Molecular recognition of a clam C1q-like protein by a minibinder

A proline, its ring exposed among the strands of the target, marked the site studied here. The target was a complement C1q subcomponent subunit B-like protein from Veneridae, possibly a single domain of it, and the binder was a 67-residue minibinder. All structures and effects on binding were computed rather than measured.

Target sequence: MLDDYNEIRNELANKTSSLEEIVGTPVDTQKVAFNAYTTSGGSYNENQTVVFPHVLLNAGGGYNNITGDFTAPTAGLYYFSAHICHVKGAYMVVSIVYEGKEIAITTEYEGIQYSFSSVSAPAIMKAGEKVFIQSAYAHSKIYADTGYRWPSFPVVLVNNLKSNDIAQTVVFN

Starting binder: SETEEMYEIFRLLLQKMFPNMSKDHLEEIIDYFRENVSDEELREVLRNMLSMYRAGYGPFGFGFLNQ

The two are predicted to dock like this:
């Protein structure tokens, strides 16, 4: 984390003034954030949604813990990640799906231990558009338990994008 | 120019924060910003993304669960 941040700064060291302005106080934005997890693993079919029924936070009300869909309550740039524990000796292929497109994917096969893998992507969303986590393989196996192995799906609004709101406002359909 | 420097930073952050994202989706984001997002909005996005990256959002974990 800190080392990755310093790596970015080092690669851009010759761009001093822009970098210093970028490294500053975050701009306040409309609060949209959720984090949900599951304590139930299992086998997933290809194109099956991974549902995270245990909701820790659902600011903005965008996550439906029955369907597994996040529906953007407001237009903006969103950050999505999923943290999935794979079953020892089995495949796990999961993706982030934005309006029918796989925008990020991870594939794991590990023969010797249970471990977590992450997949993340940003998406520019209009209000009402959807994102979910999907198994992209016919036999993905996900491990979860009630102890400390909680696959999770956190989301946060990075910024409202004012240009996107304007375009949406002038559409009369 | 400062605009091009900001886009170099934006691309680097997108690549570092989202290594599993498709290359087509990354380019769609860049193209959208160039067409529709002002330099001042891009600067706000970059501030927020760097703050999130420092807080633990990124490829090495999630800030809510990695304490």
């Amino acid at each position: 984390m800190l080392d990755d941040y310093n790596e970015i700064r080092n690669e851009l060291a010759n761009k001093t003034s822009s970098l210093e302005e970028i490294v500053g106080t975050p701009v306040d934005t409309q609060k949209v954030a959720f984090n949900a997890y599951t304590t139930s693993g299992g086998s997933y079919n290809e194109n099956q949604t991974v549902v995270f029924p245990h909701v820790l936070l659902n600011a903005g009300g965008g996550y439906n813990n029955i369907t597994g869909d996040f529906t953007a309550p407001t237009a903006g740039l969103y950050y999505f990640s999923a943290h999935i524990c794979h079953v020892k000796g089995a495949y796990m292929v999961v993706s982030i799906v934005y309006e029918g497109k796989e925008i990020a994917i991870t594939t794991e096969y590990e023969g010797i231990q249970y471990s977590f893998s992450s997949v993340s992507a940003p998406a520019i969303m209009k209000a009402g558009e959807k994102v979910f986590i999907q198994s992209a393989y016919a036999h993905s196996k996900i491990y979860a338990d009630t102890g400390y192995r909680w696959p999770s799906f956190p989301v946060v609004l990075v910024n409202n994008l004012k240009s996107n709101d304007i375009a949406q406002t002038v559409v009369f359909n | 120019s400062e605009t091009e420097e900001m886009y170099e930073i934006f691309r680097l952050l997108l690549q570092k924060m989202f290594p599993n994202m498709s290359k087509d989706h990354l380019e769609e984001i860049i193209d959208y910003f160039r067409e529709n997002v002002s330099d001042e909005e891009l600067r706000e996005v970059l501030r927020n993304m760097l703050s999130m990256y420092r807080a633990g959002y990124g490829p090495f974990g999630f800030g809510f669960l990695n304490q």

The proline, target P122, lay against the loop after the binder's first helix, while that helix met the target's N-terminal helical region. Each candidate was compared with the parent sequence, the best design up to that point. Mutations and unlabelled residues below belong to the binder.

1. K16V, H25Q and I29T replaced a lysine paired with target E7, a histidine against target I103 and P122, and an isoleucine on target P122 and I124. The candidate was predicted to bind far more loosely and was discarded. In a shifted pose, V16 lay against target Y5, I8, R9 and L12, but Q25 and T29 left target P122. Polar replacements may have suited that greasy patch poorly.

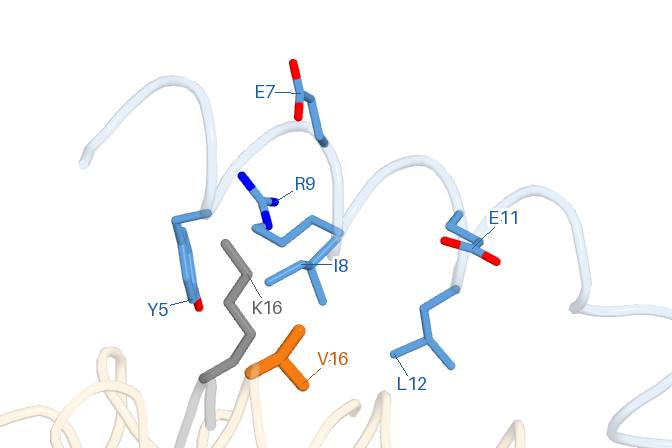
K16V with target Y5, E7, I8 and L12, showing the old side chain in gray, the new in orange and the target in blue. The close-ups each come from a single predicted structure, whose polar contacts are dashed; the description keeps to bonds found in a majority of the models.

2. E5R and S51Q altered residues touching target K15 and S18, and target P26, respectively. The pair appeared neutral in the model, so the parent sequence stayed. R5 reached target I22, and Q51 hydrogen-bonded to the backbone of target V27, perhaps an even exchange.

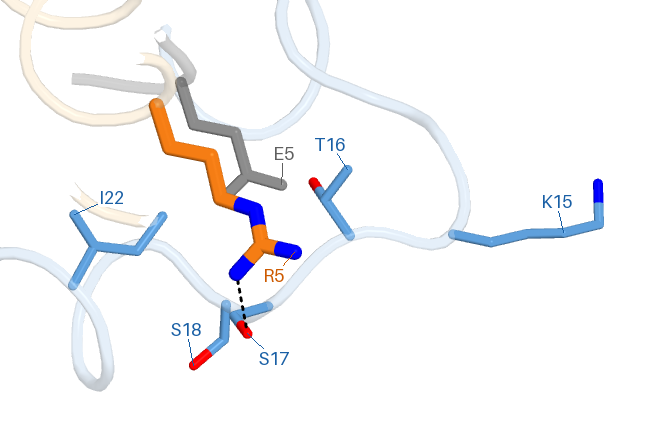
E5R with target K15, S18 and I22.

3. K16S, I29N and F64W changed the partner of target E7, the isoleucine on target P122 and I124, and a residue without steady contact. Affinity was predicted to fall sharply, and the mutations were dropped. No reliable pose emerged, although small polar groups at 16 and 29 would plausibly cover nonpolar surface badly.

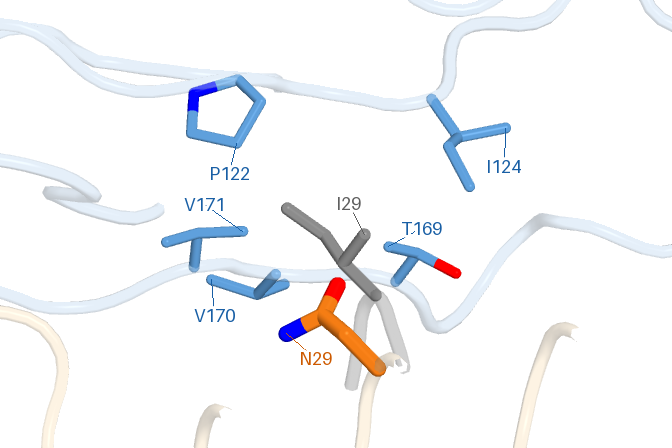
I29N with target P122 and I124.

4. E2M, S22H and I29F replaced a glutamate grazing target S18, a serine bonded backbone to backbone with target I103, and the same isoleucine. Against the parent sequence, predicted binding was weaker, and the candidate was set aside. F29 spread over target L77, P122, A123 and I124, but neither M2 nor H22 held a contact. The wider packing perhaps failed to repay the lost backbone bond.

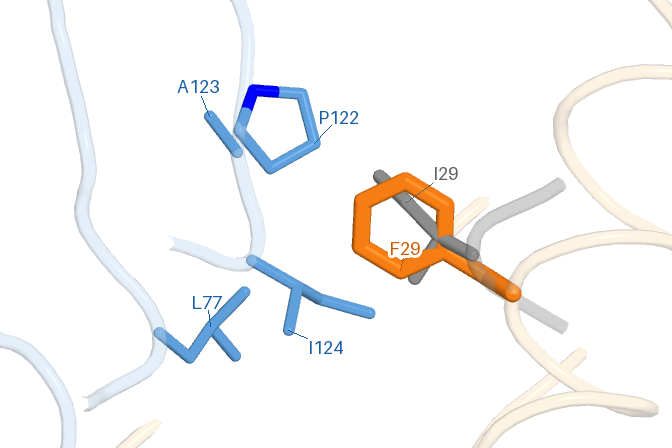
I29F with target L77, P122, A123 and I124.

5. E8N, L12I and F18R changed a salt bridge to target K15, a leucine on target I8, E11 and L12, and a ring set among target Y79, S120, A121 and P122. Following these mutations, modelled binding was much weaker, and none was kept. The binder could not be placed with confidence. A charge in the ring's largely nonpolar seat was one likely cause.

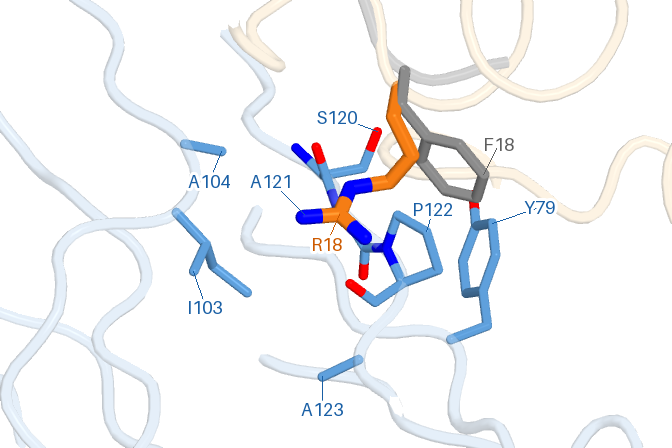
F18R, laid onto the earlier pose, with target Y79, S120, A121 and P122.

6. E41Y, R47L and L50I altered a glutamate bonded to the backbone of target K162 and two residues skimming the target's N-terminal region. The candidate was computed to bind much like the parent sequence, which remained. The pose shifted: Y41 bonded to the backbone of target N159 and N160, L47 met target L19 and V23, and I50 met target L12. Lost packing on target I124 may have offset these gains.

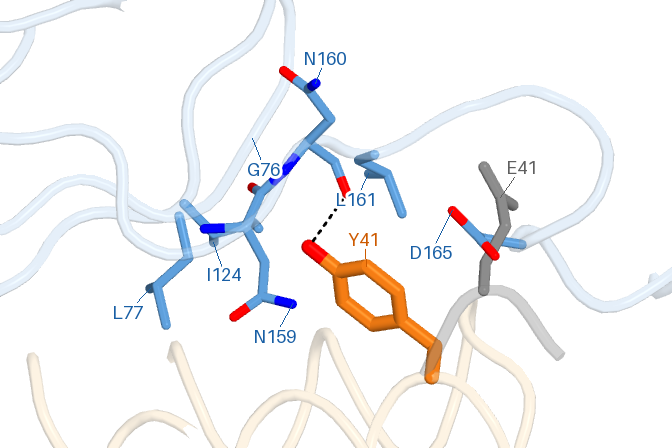
E41Y with target N159, N160, L161 and D165.

7. E28L, F62H and L65F replaced the salt-bridge partner of target K101, a ring brushing target H83 and P154, and a leucine without steady contact. The set appeared neutral for predicted binding and was not adopted. None of the new residues engaged the target steadily, suggesting that the salt bridge was dispensable.

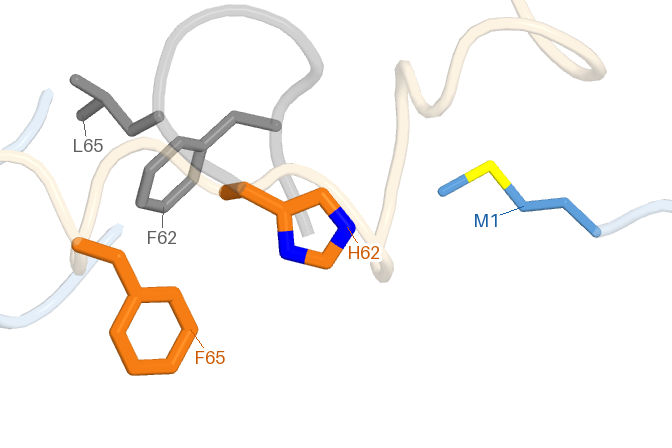
F62H and L65F, with the old binder laid onto the new pose and target M1 drawn.

8. K16V, N36H and N48Y changed the lysine at target E7, a residue whose backbone bonded to target S163, and an asparagine bonded to target V158 and N159. They were predicted to reduce affinity and were dropped. V16 again covered target I8 and L12, and H36 kept the backbone bond. Y48 traded hydrogen bonds for packing on target K31 and V158, and its bulk may explain why Y57 and G58 left target Y79.

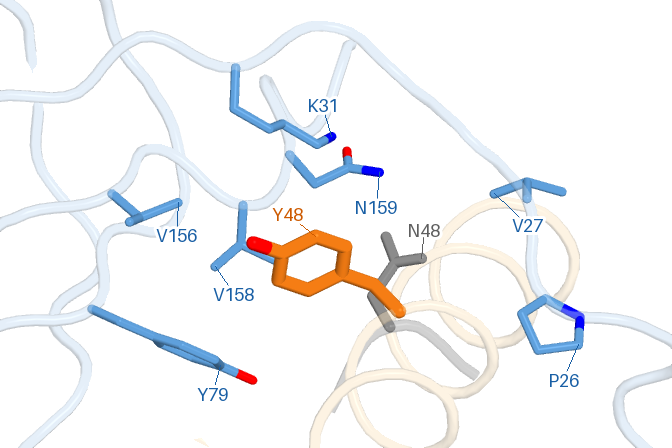
N48Y with target K31, Y79, V158 and N159.

9. K16V and G61A replaced the lysine on target E7 and I8 and a glycine that grazed target H83. Predicted binding was stronger, and this candidate became the parent sequence. V16 nestled against target I8, R9 and L12, its backbone bonding to target Y5, while A61 made no steady contact. Compact nonpolar packing probably outweighed the salt bridge, though alanine may also have stiffened its loop. Valine's earlier setbacks thus seemed to stem from the accompanying mutations.

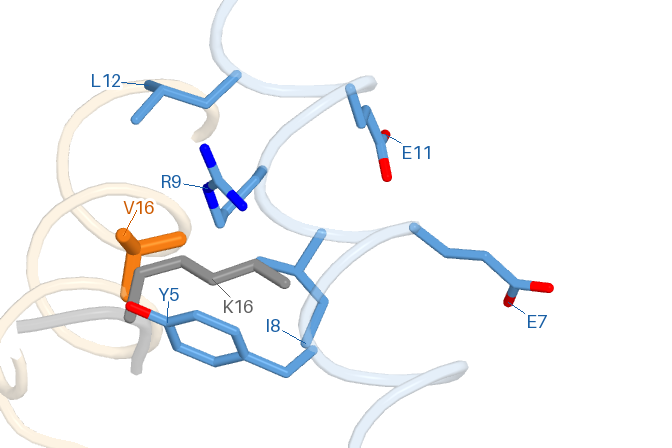
K16V with target Y5, E7, I8, R9 and L12.

10. M21L and E44D altered a methionine on target P122 and a glutamate just touching target N159. The candidate was predicted to bind far more loosely and was rejected. Both new residues kept those contacts, but S22 and H25 lost their hydrogen bonds to target I103 and P122. Branched leucine may have displaced the loop, although the contacts did not fully explain so large a drop.

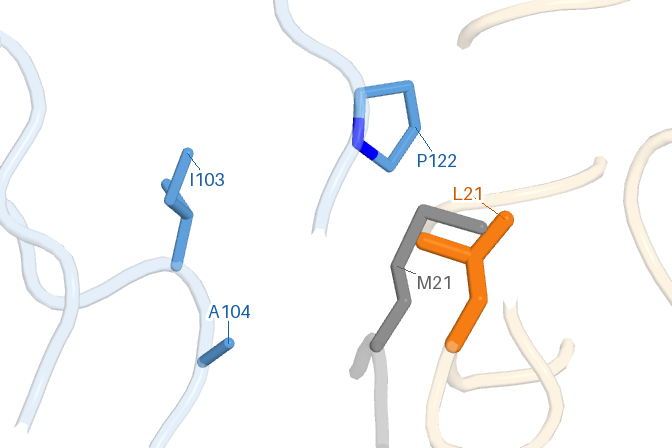
M21L with target I103, A104 and P122.

11. H25Y and E41K replaced the histidine on target I103 and P122 and a glutamate now engaging target L161, K162 and S163. In the model they appeared neutral, leaving the parent sequence unchanged. Y25 preserved a hydrogen bond to the backbone of target P122, so tyrosine seemed able to stand in for histidine. K41 retained only target L161, and S22 lost its backbone bond, at no evident net cost.

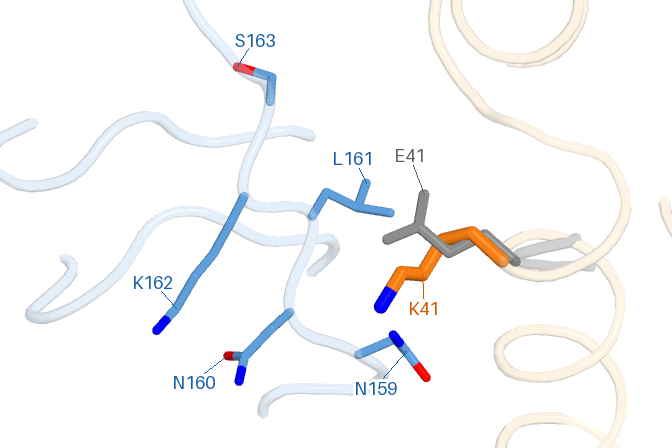
E41K with target L161, K162 and S163.

12. E5Y, I9Y and F18L changed residues on target L19, on target K15 and L19, and in the seat between target Y79 and P122. Predicted affinity dropped steeply, and the candidate was discarded. No dependable pose was found. Leucine may have underfilled the seat, or the tyrosines may have crowded the helices.

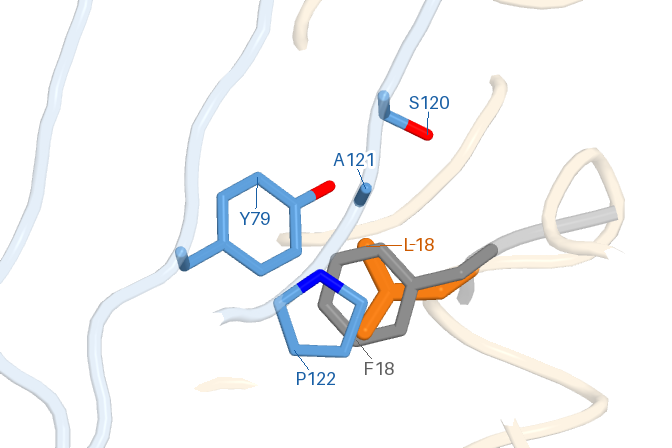
F18L with target Y79, S120, A121 and P122.

13. L13A and E44L replaced a leucine on target L12 and the glutamate near target N159. Computed binding was weaker than for the parent sequence, which was retained. A13 still touched target L12, and L44 only brushed target V27 and N159. Alanine probably buried less surface, but the contacts gave no clear answer.

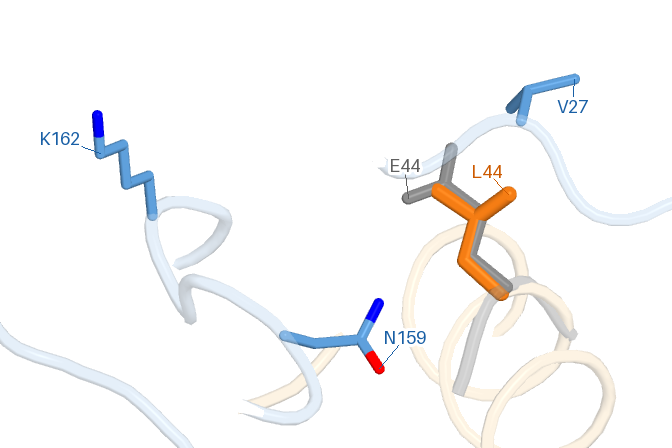
E44L with target V27, N159 and K162.

14. I9F, S22L and E28Q altered the isoleucine on target K15 and L19, the serine paired with the backbone of target I103, and the partner of target K101. Following these mutations, the binder was predicted to bind more strongly, and all were carried forward. F9 lay on target L12 and L19, while L22 kept the backbone bond and added packing on target E102 and I103. Q28 gave up the salt bridge. Greater nonpolar burial was the likely benefit, though no mutation was tested alone.

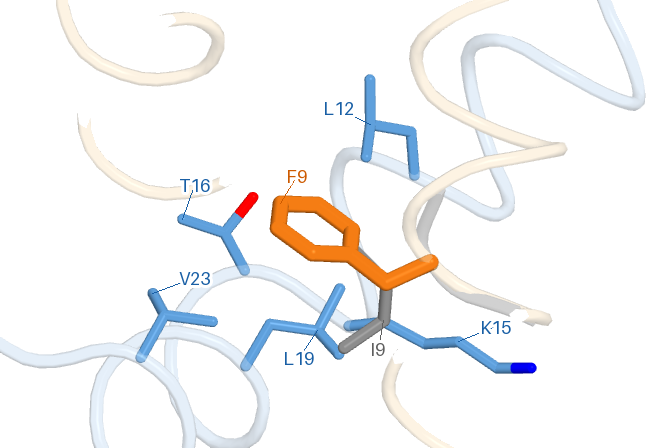
I9F with target L12, K15 and L19.

15. E2V, L22M and E41D changed residues contacting target I22, target E102 and I103, and target L161 through S163, respectively. The candidate was expected to bind about as tightly as the parent sequence and did not replace it. M22 kept the backbone bond and also reached target I105, whereas V2 nearly lost contact and D41 had no steady partner. Those peripheral contacts seemed to matter little.

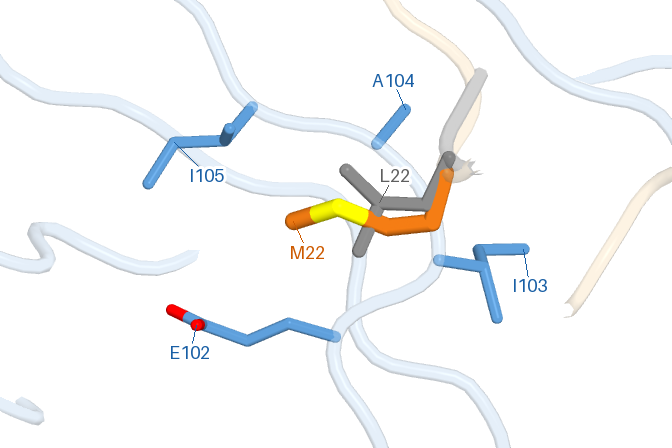
L22M with target E102, I103 and I105.

16. V16M, E41W and R43H replaced the valine against target I8, R9 and L12, the glutamate at target L161 through S163, and an arginine on target I22 and V23. They appeared to compromise modelled binding severely and were dropped. In a shifted pose, M16 touched only target Y5, W41 grazed target N159 and N160, and H43 moved to target K15, T16 and L19. The first helix also left target I22, suggesting that the helical interface had been disrupted.

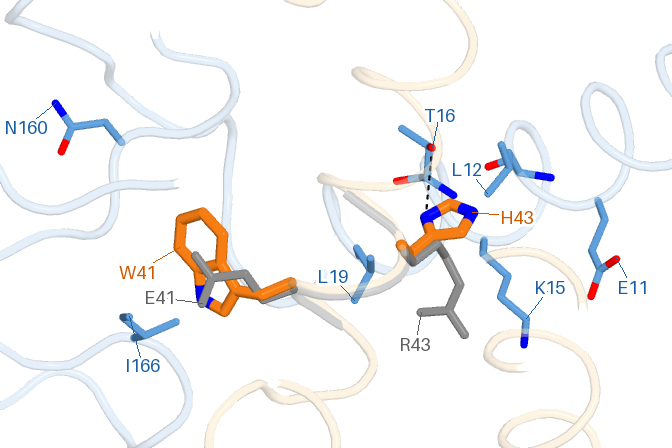
E41W and R43H, with the old binder laid onto the new pose, near target K15, T16, L19 and N160.

17. H25F, S51K and F64I changed the histidine at target I103 and P122, the serine on target P26, and a residue without steady contact. They were predicted to reduce affinity greatly, so the parent sequence stood. K51 gained a salt bridge to target D28, and I64 remained unengaged. F25 lay on target Y98, I103 and A123 but, unlike histidine or tyrosine, could not hydrogen-bond to target P122, a plausible source of the loss.

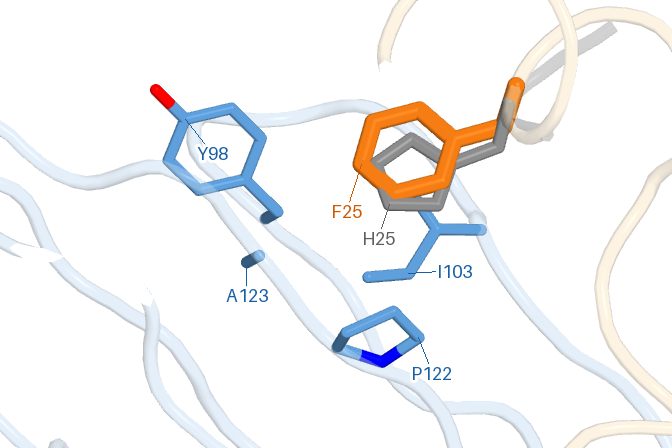
H25F with target Y98, I103, P122 and A123.

The best design was candidate 14, carrying I9F, K16V, S22L, E28Q and G61A. It had a confidently modelled interface and far stronger predicted binding than the starting binder.

Final binder: SETEEMYEFFRLLLQVMFPNMLKDHLEQIIDYFRENVSDEELREVLRNMLSMYRAGYGPFAFGFLNQ

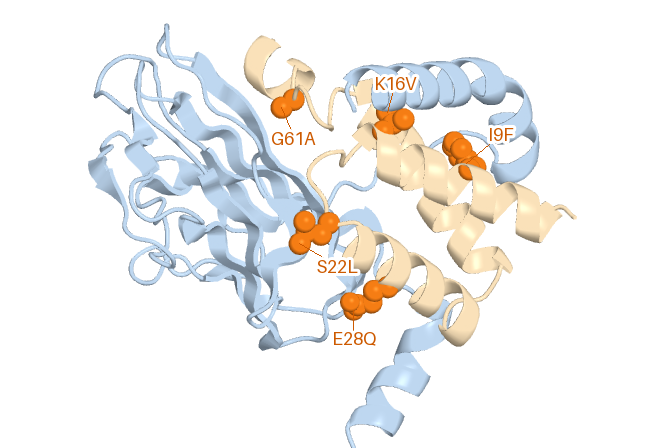
The final complex, with the target in pale blue, the binder in pale orange and side chains differing from the start as orange spheres.

Although mutations always came in groups, the predictions favored nonpolar cover on two surfaces. On the target's helical face, around I8, L12 and L19, they favored phenylalanine at binder position 9, leucine at 13 and compact valine at 16. Around target Y79, I103, P122 and I124, they favored F18, M21 and I29, with leucine or methionine at 22 and a hydrogen-bonding ring, histidine or tyrosine, at 25. N48 appeared worth keeping for its bond to the backbone of target V158.

The salt bridges to target E7 and K101 seemed expendable, and position 41 tolerated several polar side chains. The predictions argued against replacing F18, putting small polar residues at 29, adding bulk at 48 or losing the hydrogen bond from 25 to target P122.